# Mutating a minibinder against an HPr family phosphocarrier protein

The target, an HPr family phosphocarrier protein from Paraburkholderia: MVVMEGWVEVDRRWGRPGYEPTTVACIASGFVSEIVCFANGRFVNGKDAMSVMSLRVRPGTEVRIVATGPDEAAAVQAVCEVLGPQRAAADVYRQTC

The starting minibinder, 88 residues long: QNIRKIVIEIIDEDGSLGVSPEEFNELENKAAEILRLLPSNASDEEIERVKQQIISFLESRGYDAAALIKRRGGEYSLYLYLSKRPSQ

Folding the sequences together gives this model.
Amino acid sequence: MVVMEGWVEVDRRWGRPGYEPTTVACIASGFVSEIVCFANGRFVNGKDAMSVMSLRVRPGTEVRIVATGPDEAAAVQAVCEVLGPQRAAADVYRQTC
Amino acid sequence: QNIRKIVIEIIDEDGSLGVSPEEFNELENKAAEILRLLPSNASDEEIERVKQQIISFLESRGYDAAALIKRRGGEYSLYLYLSKRPSQ
Repeated sequence: MVVMEGWVEVDRRWGRPGYEPTTVACIASGFVSEIVCFANGRFVNGKDAMSVMSLRVRPGTEVRIVATGPDEAAAVQAVCEVLGPQRAAADVYRQTC
Repeated sequence: QNIRKIVIEIIDEDGSLGVSPEEFNELENKAAEILRLLPSNASDEEIERVKQQIISFLESRGYDAAALIKRRGGEYSLYLYLSKRPSQ
């Protein structure tokens, strides 16, 4: 079994109030799950604002969010929503119906 | 005993980080040894302590590391992410 994962391309809201490293950390800290953010060949604890800032994401940056815990799916969705539109990795399942 | 699986992912965008099969085995074996310190009913504090021990070991080998531990039915899965340690 793999961890819960989401992929997002950072959109142009990033850097505005409510779309900052502190926003990511604040939202992530509301979840029980452990959360790791990957960008620019680096990875950090998603609950630490300074660490998220160190990723140096910009609009257009591809970010991978990984979470594990009882609320992992909700955690991935919430963090991705701050960053941008989440990729539809699960849409592949429509083919089997 | 209480280990379901250990997964190690190498994060290496520029291909400069080489991990030999022997090094891979050593990392996995040591990570397993540390993970086995957890009882089947470990507290969140015990899990965090073991996670930090695994990260510290990996850092001592020259890696930047993240670790996630997933508990299922008294067993643990460990997910490790390794990259080249950033320069000061």

The site lies mostly on the target's strands, where V36, F38 and F43 offer a hydrophobic surface. The target also presents charged E34, R64 and E72, a loop at G41, and its first residues, M1 to V3. Below, target residues are always marked as such; all others belong to the binder.

None of these binders has been made or assayed, so every structure and outcome is a prediction.

## Trial 1: E9D, E13D, L82M

Problem: E9 forms a salt bridge with target R64, E13 hydrogen-bonds to the backbone of target G41, and L82 grazes target F43. What follows from E to D at positions 9 and 13, with L to M at position 82?

Solution: Predicted binding is weaker, and the starting design stays. No reliable pose emerges, but the shorter aspartates may fall short of their partners.

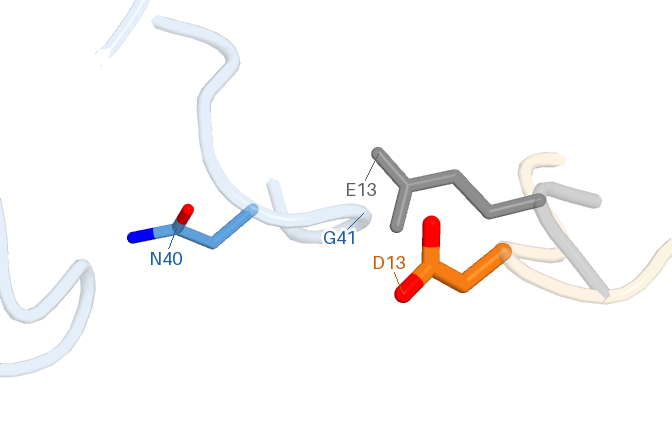
Position 13 changes from E (gray) to D (orange) beside target N40 and G41 (blue). In every panel, a dashed line is a polar contact in that particular model; only those that persist from model to model count as bonds in the text.

## Trial 2: K5E, K70D

Problem: K5 hydrogen-bonds to the backbone of target M1, and K70 pairs with target E72. What do K to E at position 5 and K to D at position 70 do?

Solution: They bring a large predicted loss and leave the binder's placement uncertain. An acid facing target E72 plausibly turns attraction into repulsion.

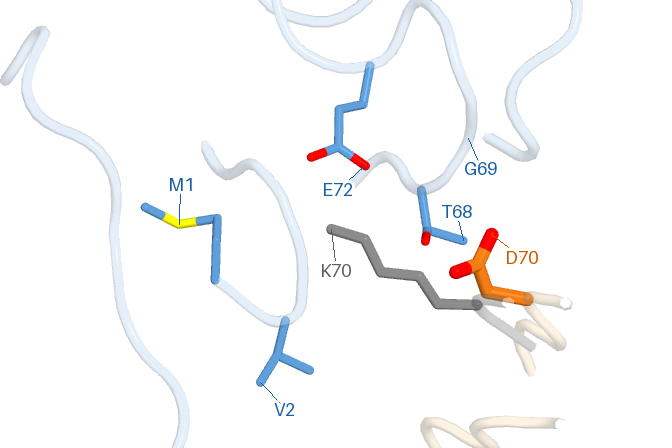
K to D at position 70, near target M1, V2 and E72.

## Trial 3: E9Q, K51Y, Y81G

Problem: Take E to Q at position 9, K to Y at position 51 and Y to G at position 81. E9 and K51 pair with target R64 and E34 respectively, while Y81 rests on target F38 and F43. What happens?

Solution: Predicted binding is far weaker, with no dependable pose. Removing both charges and a packing ring offers several possible causes.

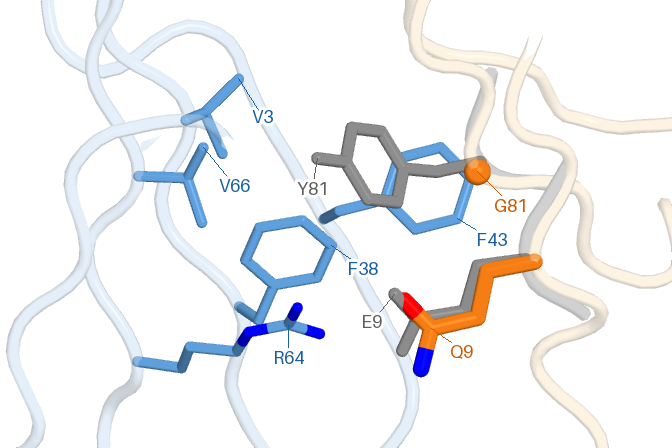
E to Q at position 9 and Y to G at position 81, overlaid on the earlier pose near target F38, F43 and R64.

## Trial 4: E28R, A65V, S83Q

Problem: E28 has no lasting target contact, A65 brushes target F43, and S83 lies against that ring. How do E to R at position 28, A to V at position 65 and S to Q at position 83 fare?

Solution: A predicted gain makes this the best design so far, and all three mutations carry forward. Q83 keeps the packing and adds a hydrogen bond to the backbone of target F43, while Y79 leaves target V2. R28 and V65 add no contacts, so glutamine's longer reach is a likely, though unisolated, cause.

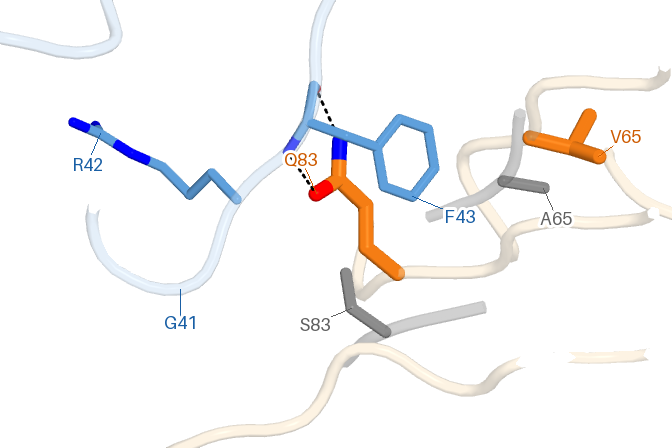
S to Q at position 83 and A to V at position 65, near target G41, R42 and F43.

## Trial 5: V65W, A66F

Problem: V65 grazes target F43, and A66 sits against target V36 and F43. What comes of V to W at position 65 and A to F at position 66?

Solution: The predicted loss against the trial 4 design is large. The pose is unresolved, but the space alanine occupies may be too small for a ring.

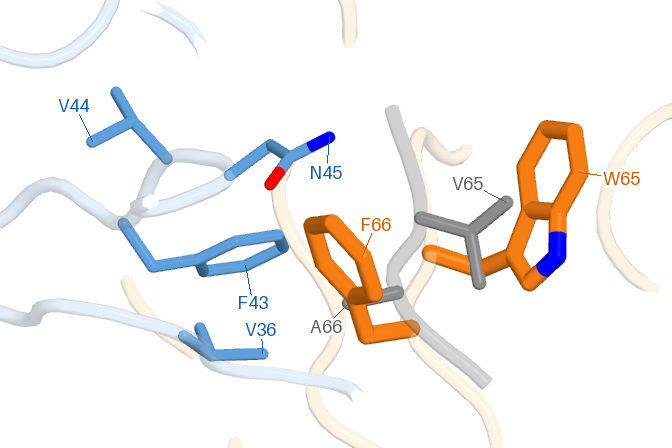
A to F at position 66 and V to W at position 65, near target V36 and F43.

## Trial 6: K51H, A67H

Problem: K51 forms a salt bridge with target E34, which A67 only skims. What if we change K to H at position 51 and A to H at position 67?

Solution: Predicted binding weakens sharply, leaving no trustworthy contacts. Histidine, shorter and mostly neutral, probably cannot replace lysine's charge pair.

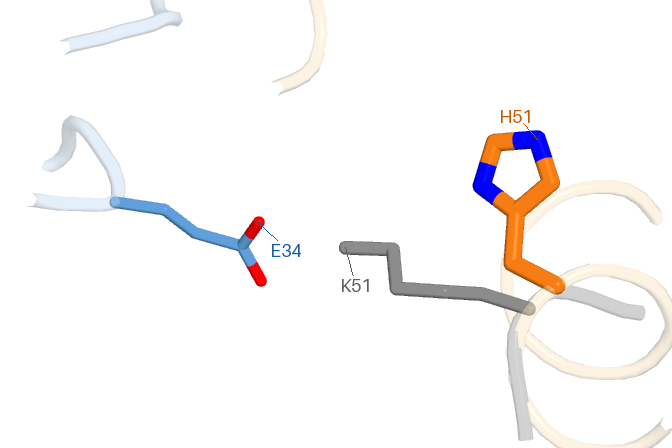
K to H at position 51, overlaid on the earlier pose beside target E34.

## Trial 7: K51N, K70H

Problem: K51 pairs with target E34. K70 touches target M1, hydrogen-bonds to the backbone of target V2 and pairs with target E72. What about K to N at position 51 and K to H at position 70?

Solution: The result is a large predicted loss without a settled pose. Giving up both salt bridges is a reasonable explanation.

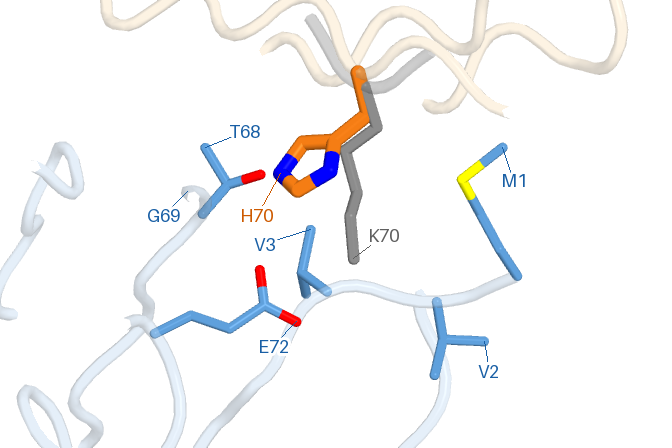
K to H at position 70, overlaid on the earlier pose near target M1, V2 and E72.

## Trial 8: E13R, K70R, Y81R

Problem: E13 touches target G41, K70 links target M1, V2 and E72, and Y81 covers target F38 and F43. How do E to R at position 13, K to R at position 70 and Y to R at position 81 compare?

Solution: Predicted binding is much weaker, and the binder cannot be placed reliably. Position 70 keeps its charge, but a new charge at 81 may suit the hydrophobic patch poorly.

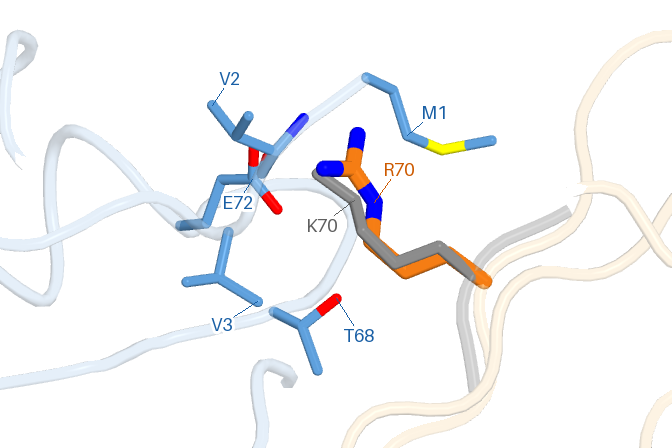
K to R at position 70, overlaid on the earlier pose near target M1, V2 and E72.

## Trial 9: D64E, V65L, Y81F

Problem: D64 and V65 skim target F43, while Y81 meets target F38 and F43. What follows from D to E at position 64, V to L at position 65 and Y to F at position 81?

Solution: Conservative as they look, these mutations give a large predicted loss. There is no firm pose to explain it.

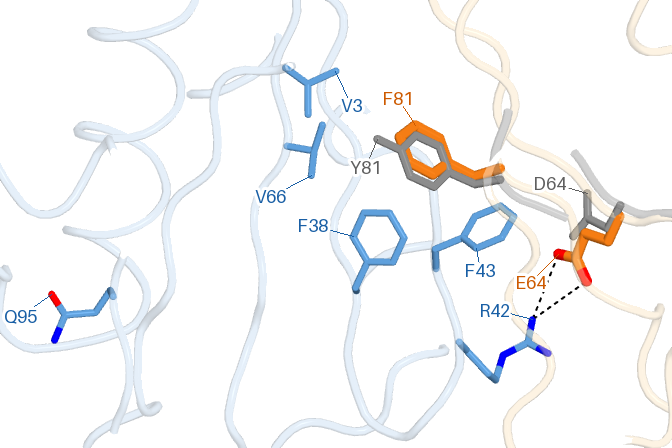
Y to F at position 81 and D to E at position 64, near target F38 and F43.

## Trial 10: R28Y, R72V

Problem: R28 has no persistent target partner, and R72 leans on target M1. What do R to Y at position 28 and R to V at position 72 do?

Solution: Predicted binding is far weaker. V72 still touches target M1 and Y28 still lacks a partner, so the contacts do not explain the result.

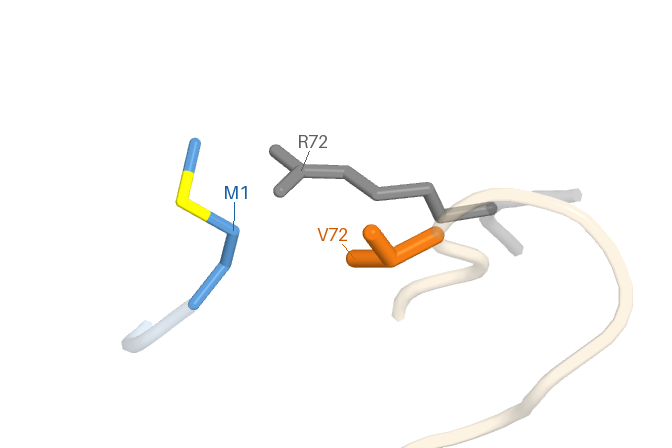
R to V at position 72, beside target M1.

## Trial 11: K70E, Y79F, Y81S

Problem: Consider K to E at position 70, Y to F at position 79 and Y to S at position 81. K70 pairs with target E72, Y79 touches target V3 and hydrogen-bonds to the backbone of target M1, and Y81 meets target F38 and F43. What happens?

Solution: A large predicted loss follows, with the pose in doubt. Charge repulsion, a missing hydroxyl at 79 and reduced packing could each contribute.

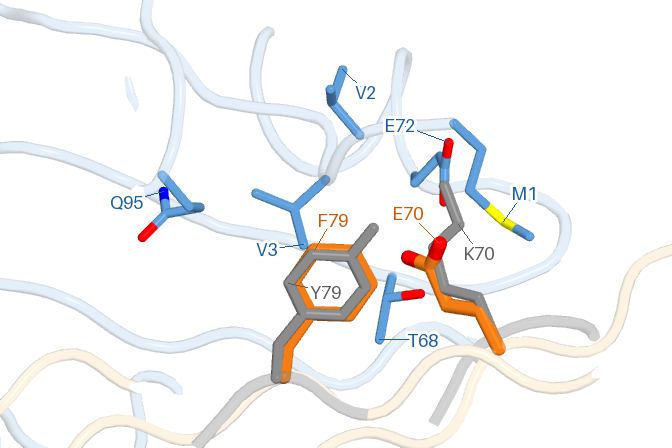
K to E at position 70 and Y to F at position 79, overlaid on the earlier pose near target M1, V3 and E72.

## Trial 12: K51R, V65A, Q83V

Problem: K51 pairs with target E34, V65 brushes target F43, and Q83 both packs against and hydrogen-bonds to that phenylalanine. What of K to R at position 51, V to A at position 65 and Q to V at position 83?

Solution: Predicted binding falls steeply, and no clear arrangement emerges. Valine's side chain cannot make glutamine's hydrogen bond, which may be part of the cost.

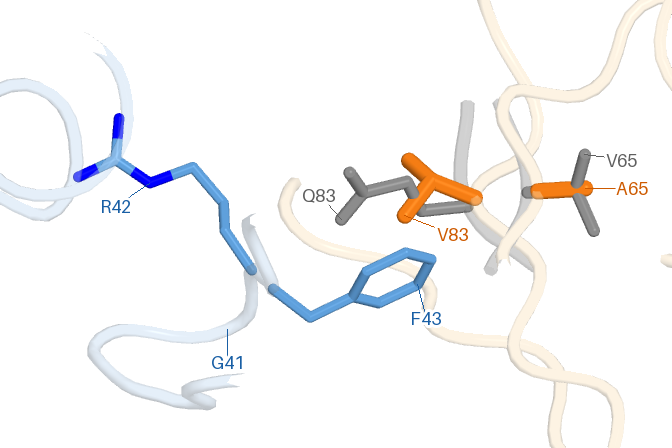
Q to V at position 83 and V to A at position 65, overlaid on the earlier pose near target G41 and F43.

## Trial 13: E13S, Y81S

Problem: E13 lies against target G41, and Y81 against target F38 and F43. How do E to S at position 13 and Y to S at position 81 fare?

Solution: They produce a large predicted loss and no convincing pose. Serine is probably too small and polar to cover the two target rings.

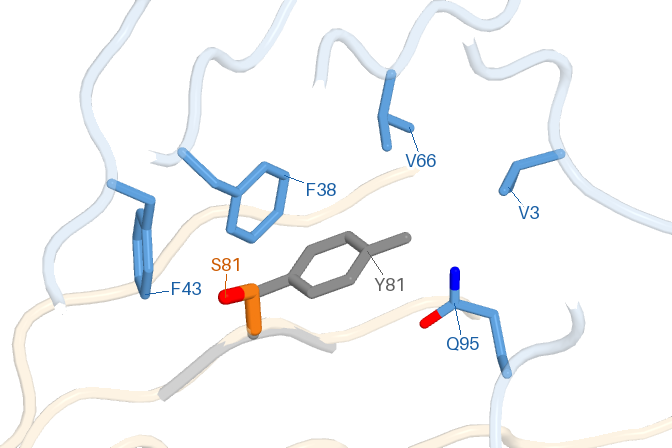
Y to S at position 81, overlaid on the earlier pose near target F38 and F43.

## Trial 14: V7Q, Q83F

Problem: V7 makes no consistent target contact, while Q83 packs against target F43 and bonds to its backbone. What comes of V to Q at position 7 and Q to F at position 83?

Solution: Predicted binding is much weaker, with uncertain contacts. Phenylalanine lacks glutamine's amide, and losing valine may also unsettle the binder's first strand.

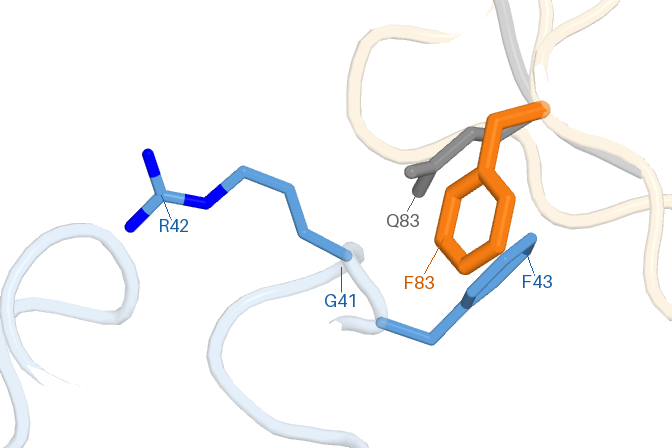
Q to F at position 83, overlaid on the earlier pose near target G41 and F43.

## Trial 15: D64K, Y81I

Problem: D64 only grazes target F43, and Y81 rests on target F38 and F43. What do D to K at position 64 and Y to I at position 81 do?

Solution: Predicted binding is stronger than for the trial 4 design, and both mutations join the best design so far. K64 packs against target F43 and hydrogen-bonds to its backbone, while I81 reaches target V36 as well as both rings. Lysine's reach and isoleucine's branched shape may both help.

Elsewhere, K70 and S77 settle against target V2. K70 gains a hydrogen bond to the backbone of target M1 as K5 and Y79 lose theirs, and Q83 loses its bond to target F43.

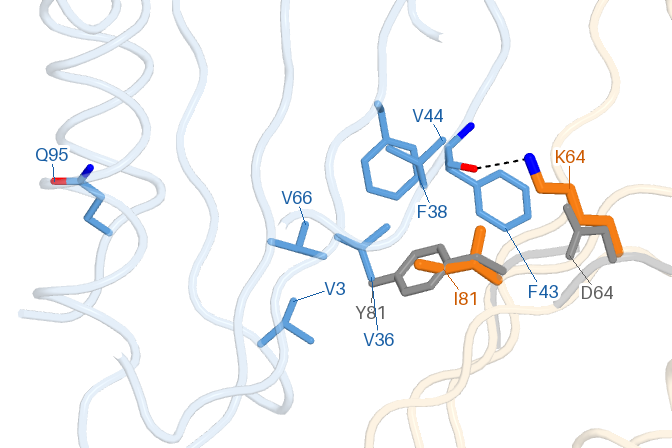
Y to I at position 81 and D to K at position 64, near target V36, F38 and F43.

## Trial 16: I11V, V65L, L68H

Problem: I11 meets target F38 and F43, V65 skims target F43, and L68 covers target E34, V36 and T68. What follows from I to V at position 11, V to L at position 65 and L to H at position 68?

Solution: Against the trial 15 design, the predicted loss is large and the pose unreliable. A smaller residue at 11 and a polar one at 68 probably erode hydrophobic packing.

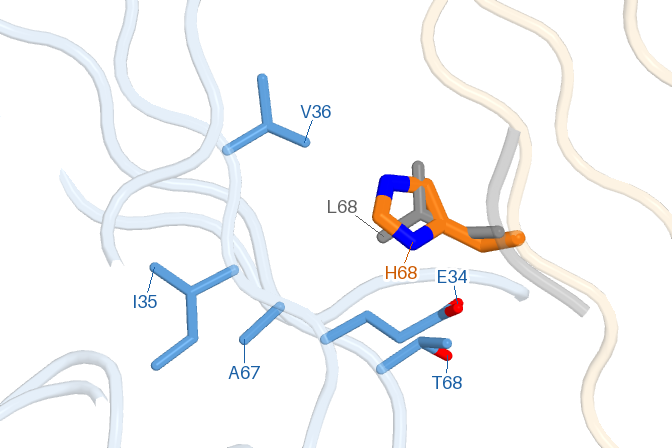
L to H at position 68, overlaid on the earlier pose near target E34, V36 and T68.

## Trial 17: I11A, K70R, I81F

Problem: I11 and I81 share target F38 and F43, I81 also touches target V36, and K70 engages target M1, V2 and E72. What about I to A at position 11, K to R at position 70 and I to F at position 81?

Solution: Predicted binding is far weaker. A11 loses target F38, F81 loses target V36, and R70 keeps only the salt bridge. S77 also leaves target V2, and Y79 loses a hydrogen bond to target R64. This widespread thinning of contacts probably accounts for the loss.

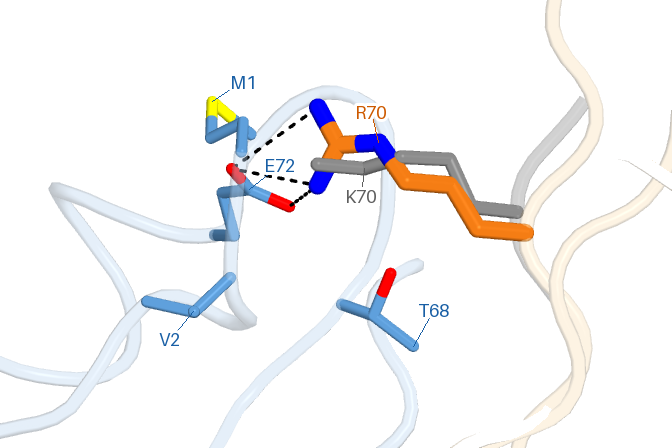
K to R at position 70, near target M1, V2 and E72.

## What this target wants from a binder

The best design overall comes from trial 15, with far stronger predicted binding than the start. It carries R28, K64, V65, I81 and Q83.

Its sequence: QNIRKIVIEIIDEDGSLGVSPEEFNELRNKAAEILRLLPSNASDEEIERVKQQIISFLESRGYKVAALIKRRGGEYSLYLILQKRPSQ

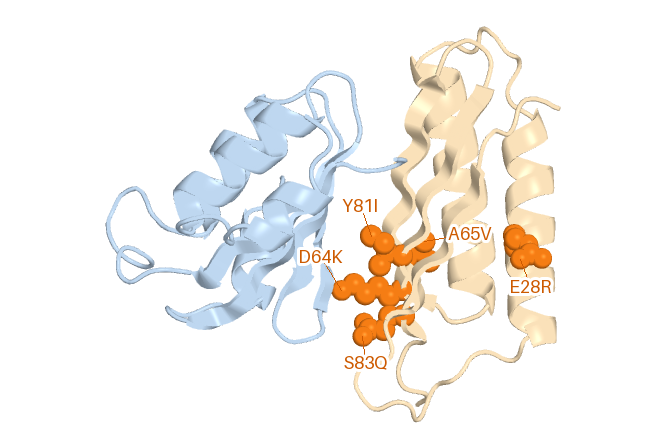
The final complex, with the target pale blue, the binder pale orange and side chains that differ from the start as orange spheres.

The predictions favor a closely fitted aliphatic surface over target V36, F38 and F43: isoleucines at 11 and 81, a small alanine at 66 and leucine at 68. Beside it, they favor long side chains with polar tips, with K64 and Q83 bonding to the backbones of target F43 and G41 respectively in the final model.

Around this center, the favored design matches charges: E9 with target R64, K51 with target E34 and K70 with target E72. K70, S77 and Y79 also hold the start of the target chain.

Because mutations always come in groups here, each preference is an inference. With that caution, the predictions argue against replacing those charged residues, even with like charges, adding bulk at 65 or 66, trimming I11, or putting a hydrophobic residue at 83. At 81, they disfavor tiny or charged side chains, and even phenylalanine appears only in variants with a predicted loss.